How does an antibody grip a surface where greasy side chains sit right beside charged ones? That is the problem posed by this site on eukaryotic large ribosomal subunit protein eL38, where helices mix leucines with lysine and arginine, next to a strand and a proline-rich loop.

Here is the target: MNRIEEIKDFLLTARRKDAKSVKIKKNKNNVKFKVRCSKYLYTLVITDKEKAEKLKQSLPPGDLEEQKALVCSRLV

And here is our starting antibody Fv: VH: QVQLVQSGAEVKKPGSSVKVSCKASGGTFSRSYFHWVRQAPGQGLEWIGRIYPSKGSTNYNQKFKGRATITADKSTSTAYMELSSLRSEDTAVYYCARSAGLWPYELDYWGQGTLVTVSS VL: QIQLTQSPSSLSASVGDRVTITCSASSSILFIYWYQQKPGKAPKAWIYYSLKLPSGVPSRFSGSGSGTDYTLTISSLQPEDFATYYCQQHYGNLYTFGGGTKVEIK

Every structure and outcome we discuss is computed, a model's judgment of the interface with no measurement behind it. Numbering runs sequentially along each chain. Antibody residues are marked heavy or light, and all others belong to the target. Each round is compared with the current lead, initially the starting design.

We begin with light L30->Y in CDR-L1, where leucine rests against the helical residues I7, K54 and L55. The prediction is about level, so we keep leucine. Tyrosine reaches the same partners, suggesting that the ring fits but adds little.

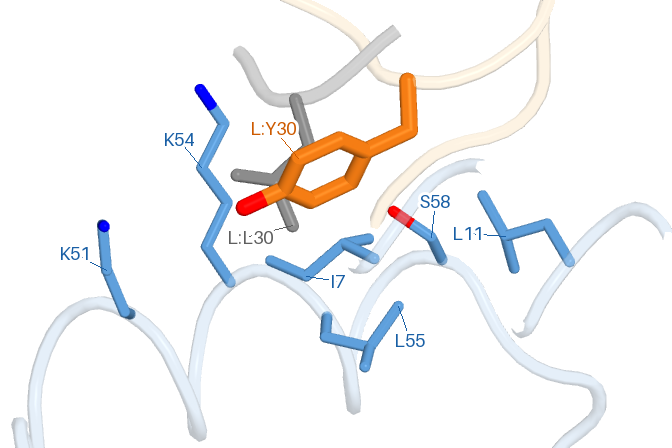
Light L30->Y near I7, K54 and L55, with the old side chain gray, the new one orange and target residues blue. Dashes in these pictures mark polar contacts in a single prediction; the text goes by what most predictions agree on, which may be fewer bonds.

Next is heavy G101->V in CDR-H3, where glycine only grazes P60 and D63. The variant ranks lower. The model cannot place it reliably, so we have no contacts to read; perhaps the loop needs glycine's small size or backbone freedom.

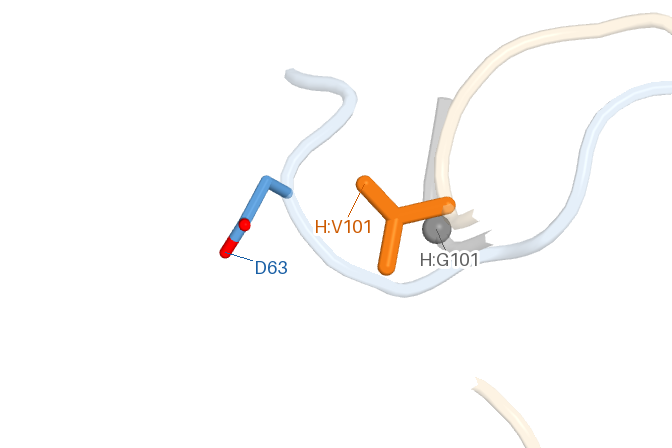
Heavy G101->V, shown with D63.

Heavy Y33->M, in CDR-H1, replaces a ring that lies against P60. The ranking hardly moves, and tyrosine stays. Methionine also covers P60, so a flexible nonpolar chain seems an adequate substitute here.

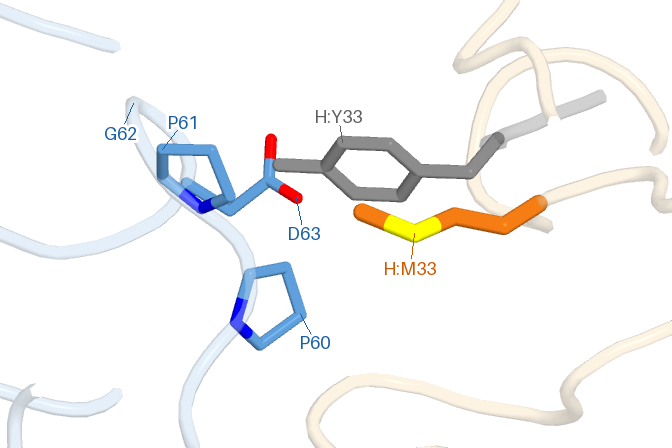
Heavy Y33->M beside the target loop from P60 to D63.

Now we pair heavy Y33->V with heavy E106->D, altering both that P60 contact and a CDR-H3 salt bridge to R15. The predicted effect is neutral, and neither is kept. Valine merely brushes G62, aspartate preserves the bridge, and light H90 picks up L59. Retaining the charge may cushion the pair, though their separate effects are unknown.

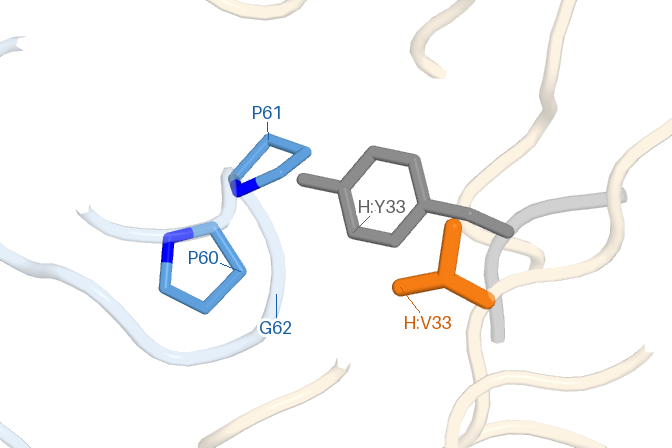
Heavy Y33->V with P60, P61 and G62.

Heavy Y33->R puts a positive charge in place of the same ring on P60. This roughly ties with the current lead, which stands. Arginine skims P61, G62 and D63, while heavy L102 loses A19. In this background, the ring's contact with P60 appears dispensable.

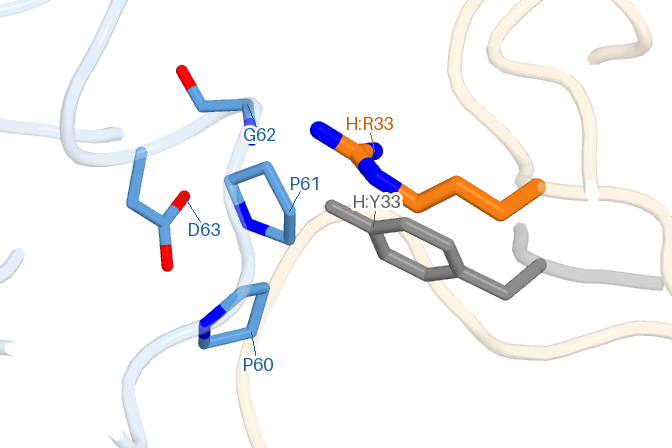
Heavy Y33->R alongside P60 through D63.

Back in CDR-H3, heavy W103->Y replaces a tryptophan nestled among F10, L11, L55 and L59. It comes out ahead in the prediction and becomes the current lead. Tyrosine lies against A14 and R15 instead, and heavy P104 gains L11. The smaller ring may let the loop settle better along the helix, even though it gives up hydrophobic partners.

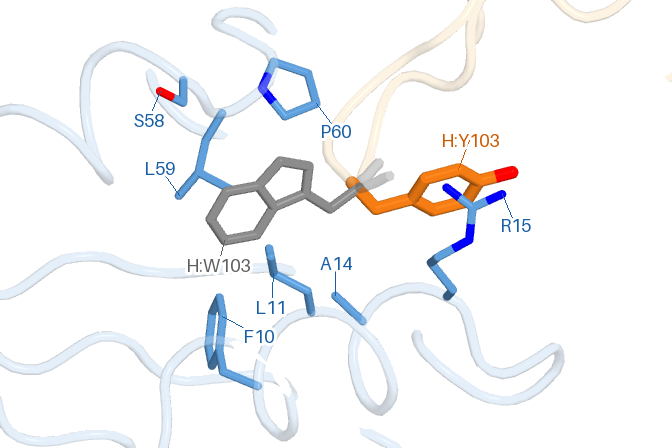
Heavy W103->Y among F10, L11, A14, R15 and L59.

In CDR-H2 we try heavy Y52->H, where tyrosine now leans on G62. The predicted effect is negative. Histidine finds no lasting partner, probably because it is shorter. Heavy K55 gains a salt bridge to D63, but heavy Y33 loses a hydrogen bond to the G62 backbone, and heavy P104 leaves L11.

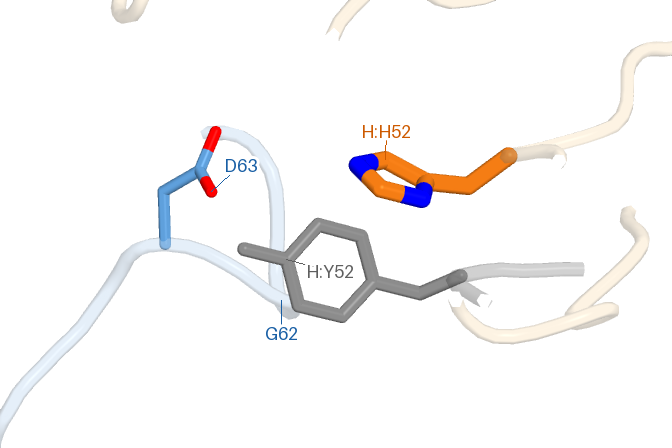
Heavy Y52->H with G62 and D63.

Light Y91->W enlarges a CDR-L3 ring that touches K54 and Q57. By the model, this variant is less likely to bind. Tryptophan keeps K54 but trades Q57 for L55 and S58, so the larger ring may sit less comfortably on this helix.

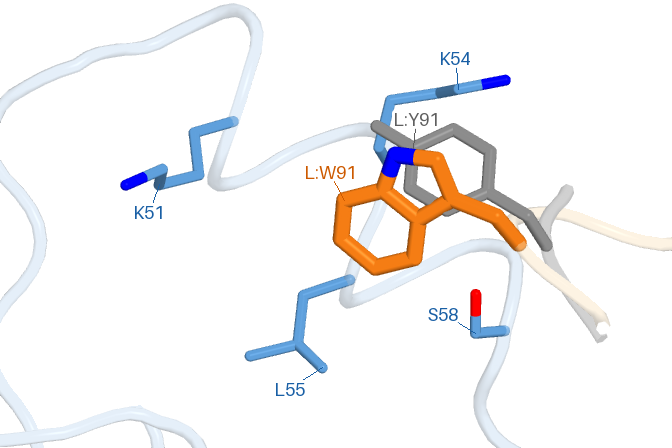
Light Y91->W near K54, L55 and S58, with the old binder overlaid on the new pose.

The next round combines heavy E106->G with light L51->D in CDR-L2. The glutamate bridges to R15, while the leucine just reaches K8. The pair comes out behind in the prediction, with no dependable structure. Losing the salt bridge is a plausible cause, but this round alone cannot separate the changes.

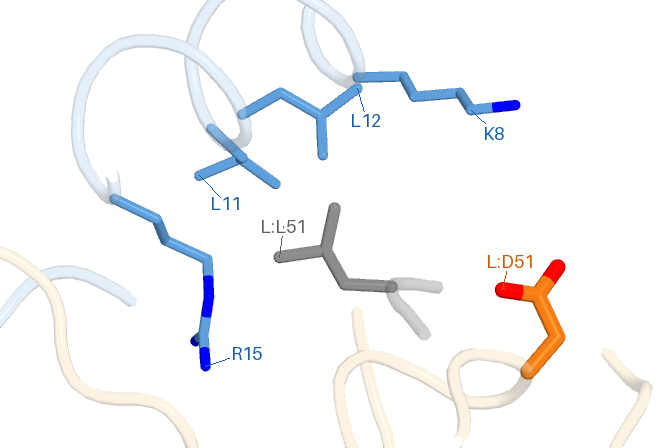
Light L51->D near K8, L12 and R15, with the variant overlaid on the earlier pose.

Heavy Y52->D swaps the ring on G62 for a short acid. It ranks lower. Aspartate holds no stable contact, and heavy P104 loses L11, although heavy Y105 gains L59. As with histidine, the likely problem is lost reach, and nearby D63 may also repel the acid.

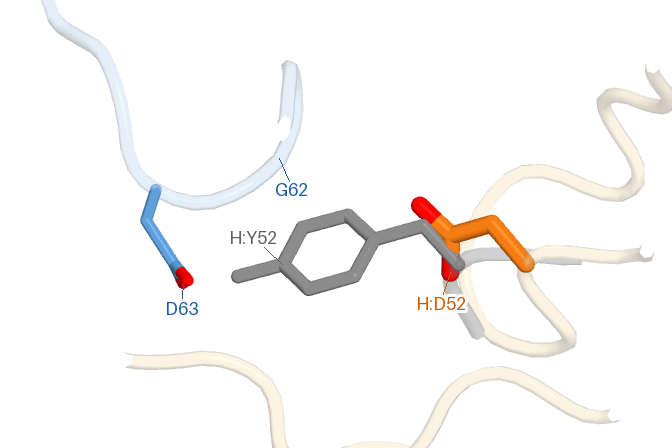
Heavy Y52->D with G62 and D63.

Now take heavy K55->R in CDR-H2 together with light F31->P in CDR-L1. The lysine grazes G62, and the phenylalanine presses against L11 and S58. The predicted effect is negative, and no trustworthy pose emerges. Proline removes an aromatic surface and constrains the backbone, which makes it a suspect, but arginine could contribute too.

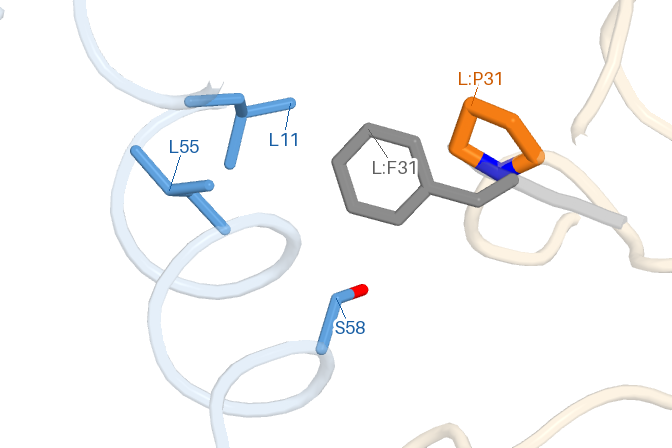
Light F31->P near L11, L55 and S58, with the variant placed on the earlier pose.

With heavy Y33->W, we revisit a tyrosine that now covers P60, P61 and G62 and hydrogen bonds to the G62 backbone. The variant falls behind in the prediction. Tryptophan retains only P61; heavy P104 loses L11 while heavy Y105 gains L59. Bulk may be the trouble, or this position may matter more than it did in the starting design.

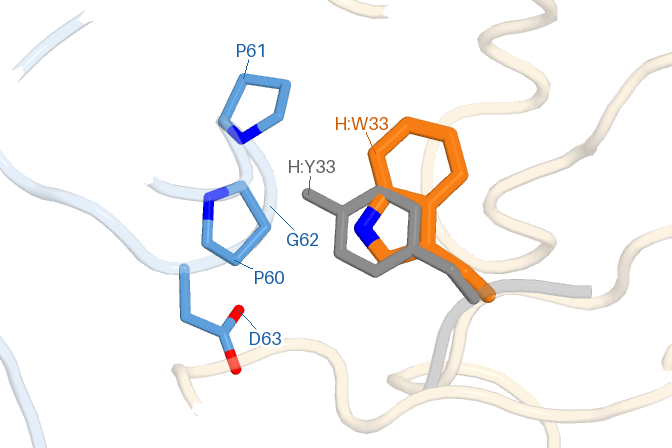
Heavy Y33->W beside P60 through D63.

Light L51->D now comes alone, replacing the leucine at the edge of K8. It ranks far higher and becomes the current lead. Aspartate forms a salt bridge with K8, and light Y49 adds a backbone hydrogen bond to that residue. Across the interface, heavy Y52 meets D63 and heavy K55 settles on G62. Charge pairing probably drives the gain, which points to heavy E106->G as the liability in the earlier pair.

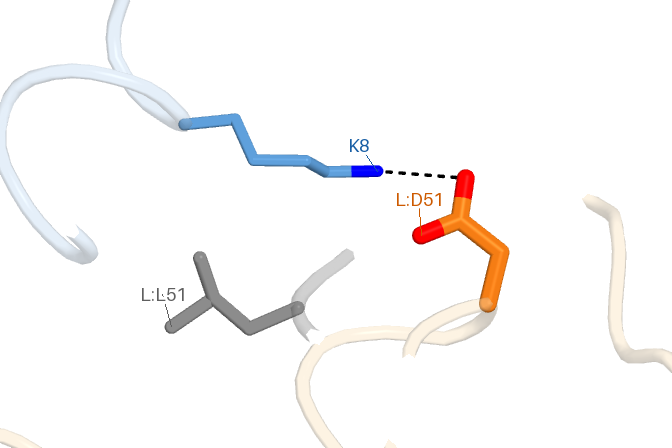
Light L51->D and K8, with the old binder overlaid on the new pose.

We turn to heavy L102->K with heavy Y103->M in CDR-H3. The leucine spans A19 and the strand residues K20, S21 and V22, while the tyrosine covers A14 and R15. The model finds this pair far less likely to bind. Lysine hydrogen bonds to the K17 and A19 backbones, and methionine touches L11, A14 and L59. Heavy K55 and light N93 lose their packing against the target loop. Leaving the strand uncovered may be costly, though either change could be responsible.

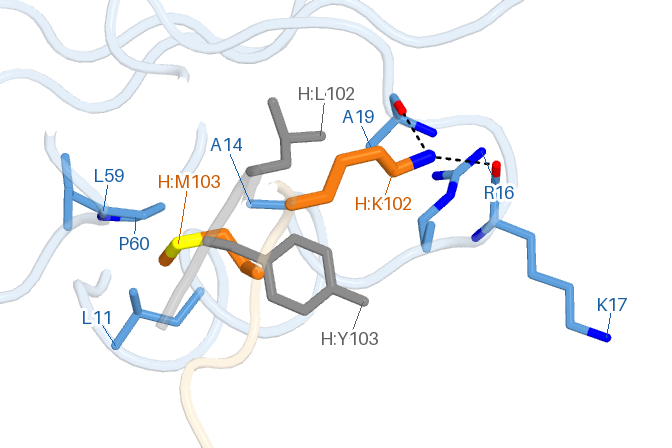
Heavy L102->K and heavy Y103->M among L11, A14, K17, A19 and L59.

Heavy G101->E adds an acid where glycine lightly brushes P60. The predicted effect is strongly negative. Glutamate scarcely reaches L64. Contacts appear elsewhere with S58 and R15, but heavy Y103 loses A14, heavy P104 loses L11 and heavy K55 loses G62. Together with valine's result, this suggests that a side chain here disturbs how CDR-H3 sits.

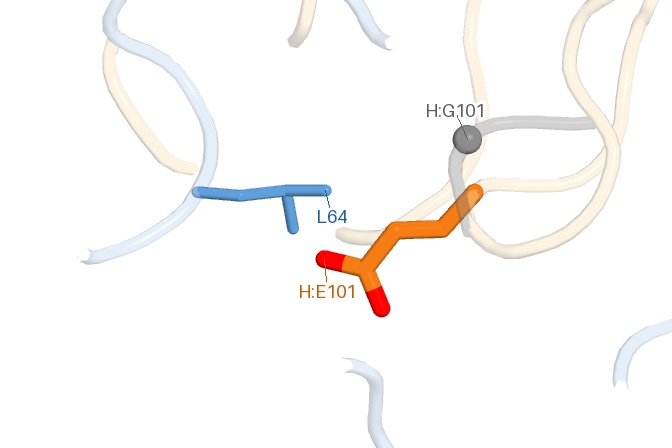
Heavy G101->E, shown with L64.

Heavy L102->T shortens the leucine lying along A19 through V22. It comes out far behind in the prediction. Threonine only skims A14 and R15, while heavy Y103 loses R15 and heavy P104 loses L59. Leucine's nonpolar reach to the strand probably anchors its neighbours as well.

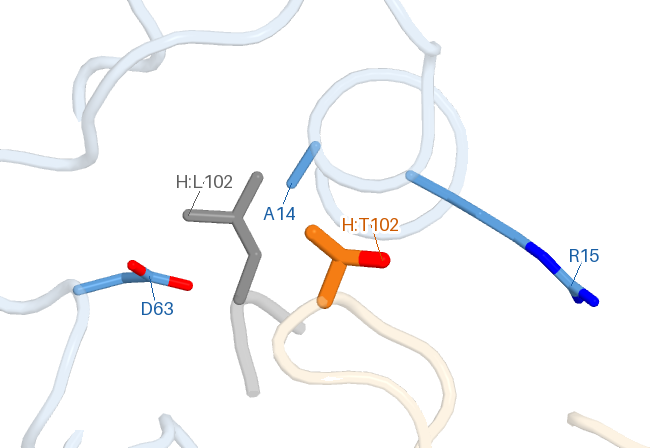
Heavy L102->T with A14, R15 and D63, the old binder overlaid on the new pose.

Consider heavy Y105->Q in CDR-H3 with light G92->H in CDR-L3. The tyrosine rests on R15, and the glycine shares a backbone-to-backbone hydrogen bond with Q57. The pair ranks higher, and both changes are carried forward. Glutamine hardly touches R15, but histidine keeps the backbone bond while adding packing and another hydrogen bond to Q57. Heavy Y33 also gains packing on G62. The fuller hold on Q57 may explain the gain, though neither change is tested alone.

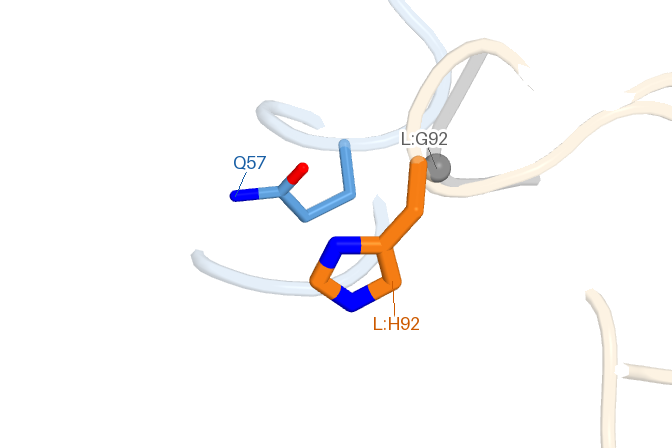
Light G92->H beside Q57.

Heavy Y103->T replaces the ring on A14 and R15 with a small branched side chain. It ranks far lower. Threonine touches L11 and A14 but misses R15. Heavy Y33 shifts its packing from G62 to P61, and light F31 loses S58 as light H90 bonds to that residue's backbone. Of the residues tried here, only tyrosine lies against R15, which may be its advantage.

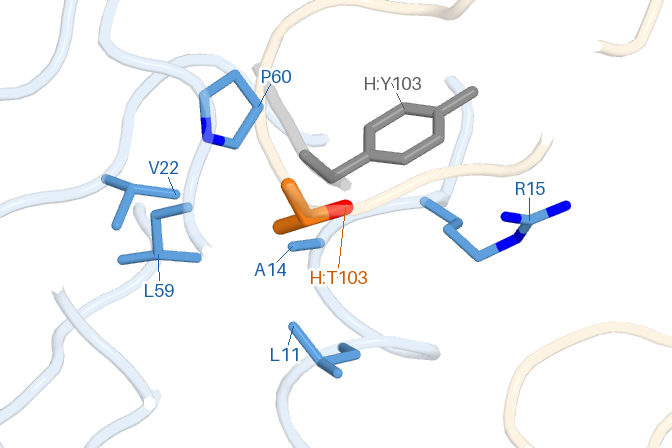
Heavy Y103->T among L11, A14, R15 and V22.

The best design overall therefore carries heavy W103->Y, heavy Y105->Q, light L51->D and light G92->H. It comes out far ahead of the start in the prediction, with a confidently modelled interface.

Its sequence is: VH: QVQLVQSGAEVKKPGSSVKVSCKASGGTFSRSYFHWVRQAPGQGLEWIGRIYPSKGSTNYNQKFKGRATITADKSTSTAYMELSSLRSEDTAVYYCARSAGLYPQELDYWGQGTLVTVSS VL: QIQLTQSPSSLSASVGDRVTITCSASSSILFIYWYQQKPGKAPKAWIYYSDKLPSGVPSRFSGSGSGTDYTLTISSLQPEDFATYYCQQHYHNLYTFGGGTKVEIK

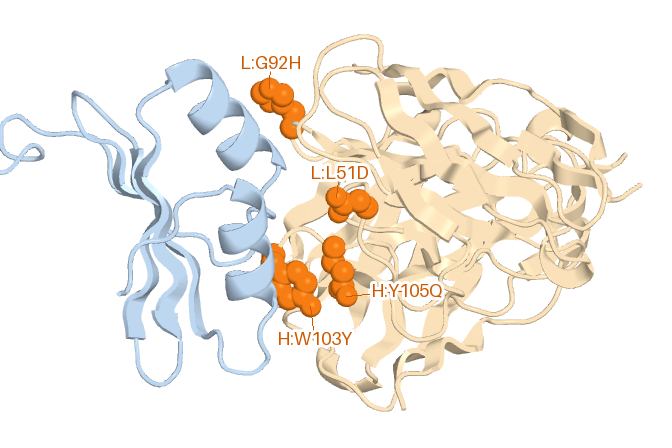
The final complex, with the target pale blue, the binder pale orange and side chains that differ from the start as orange spheres.

So what does this target want? The predictions favor acids facing its basic helix, with light D51 paired to K8 and an acid at heavy 106 paired to R15. In CDR-H3 they favor glycine at heavy 101, leucine at heavy 102 against the strand, and tyrosine at heavy 103 over A14 and R15, while heavy P104 and light F31 cover L11. Along the other helix, they favor light Y91 and light H92 around Q57, the histidine supported only in company with heavy Q105. Tyrosines at heavy 33 and 52 suit the loop around G62, although heavy 33, like light 30, tolerates substitution in the starting design.

The predictions argue against adding a side chain at heavy 101, putting short polar residues at heavy 52, 102 or 103, and, less directly, removing the acid at heavy 106. They also warn against bulk for its own sake: at heavy 33, heavy 103 and light 91, tryptophan ranks below tyrosine.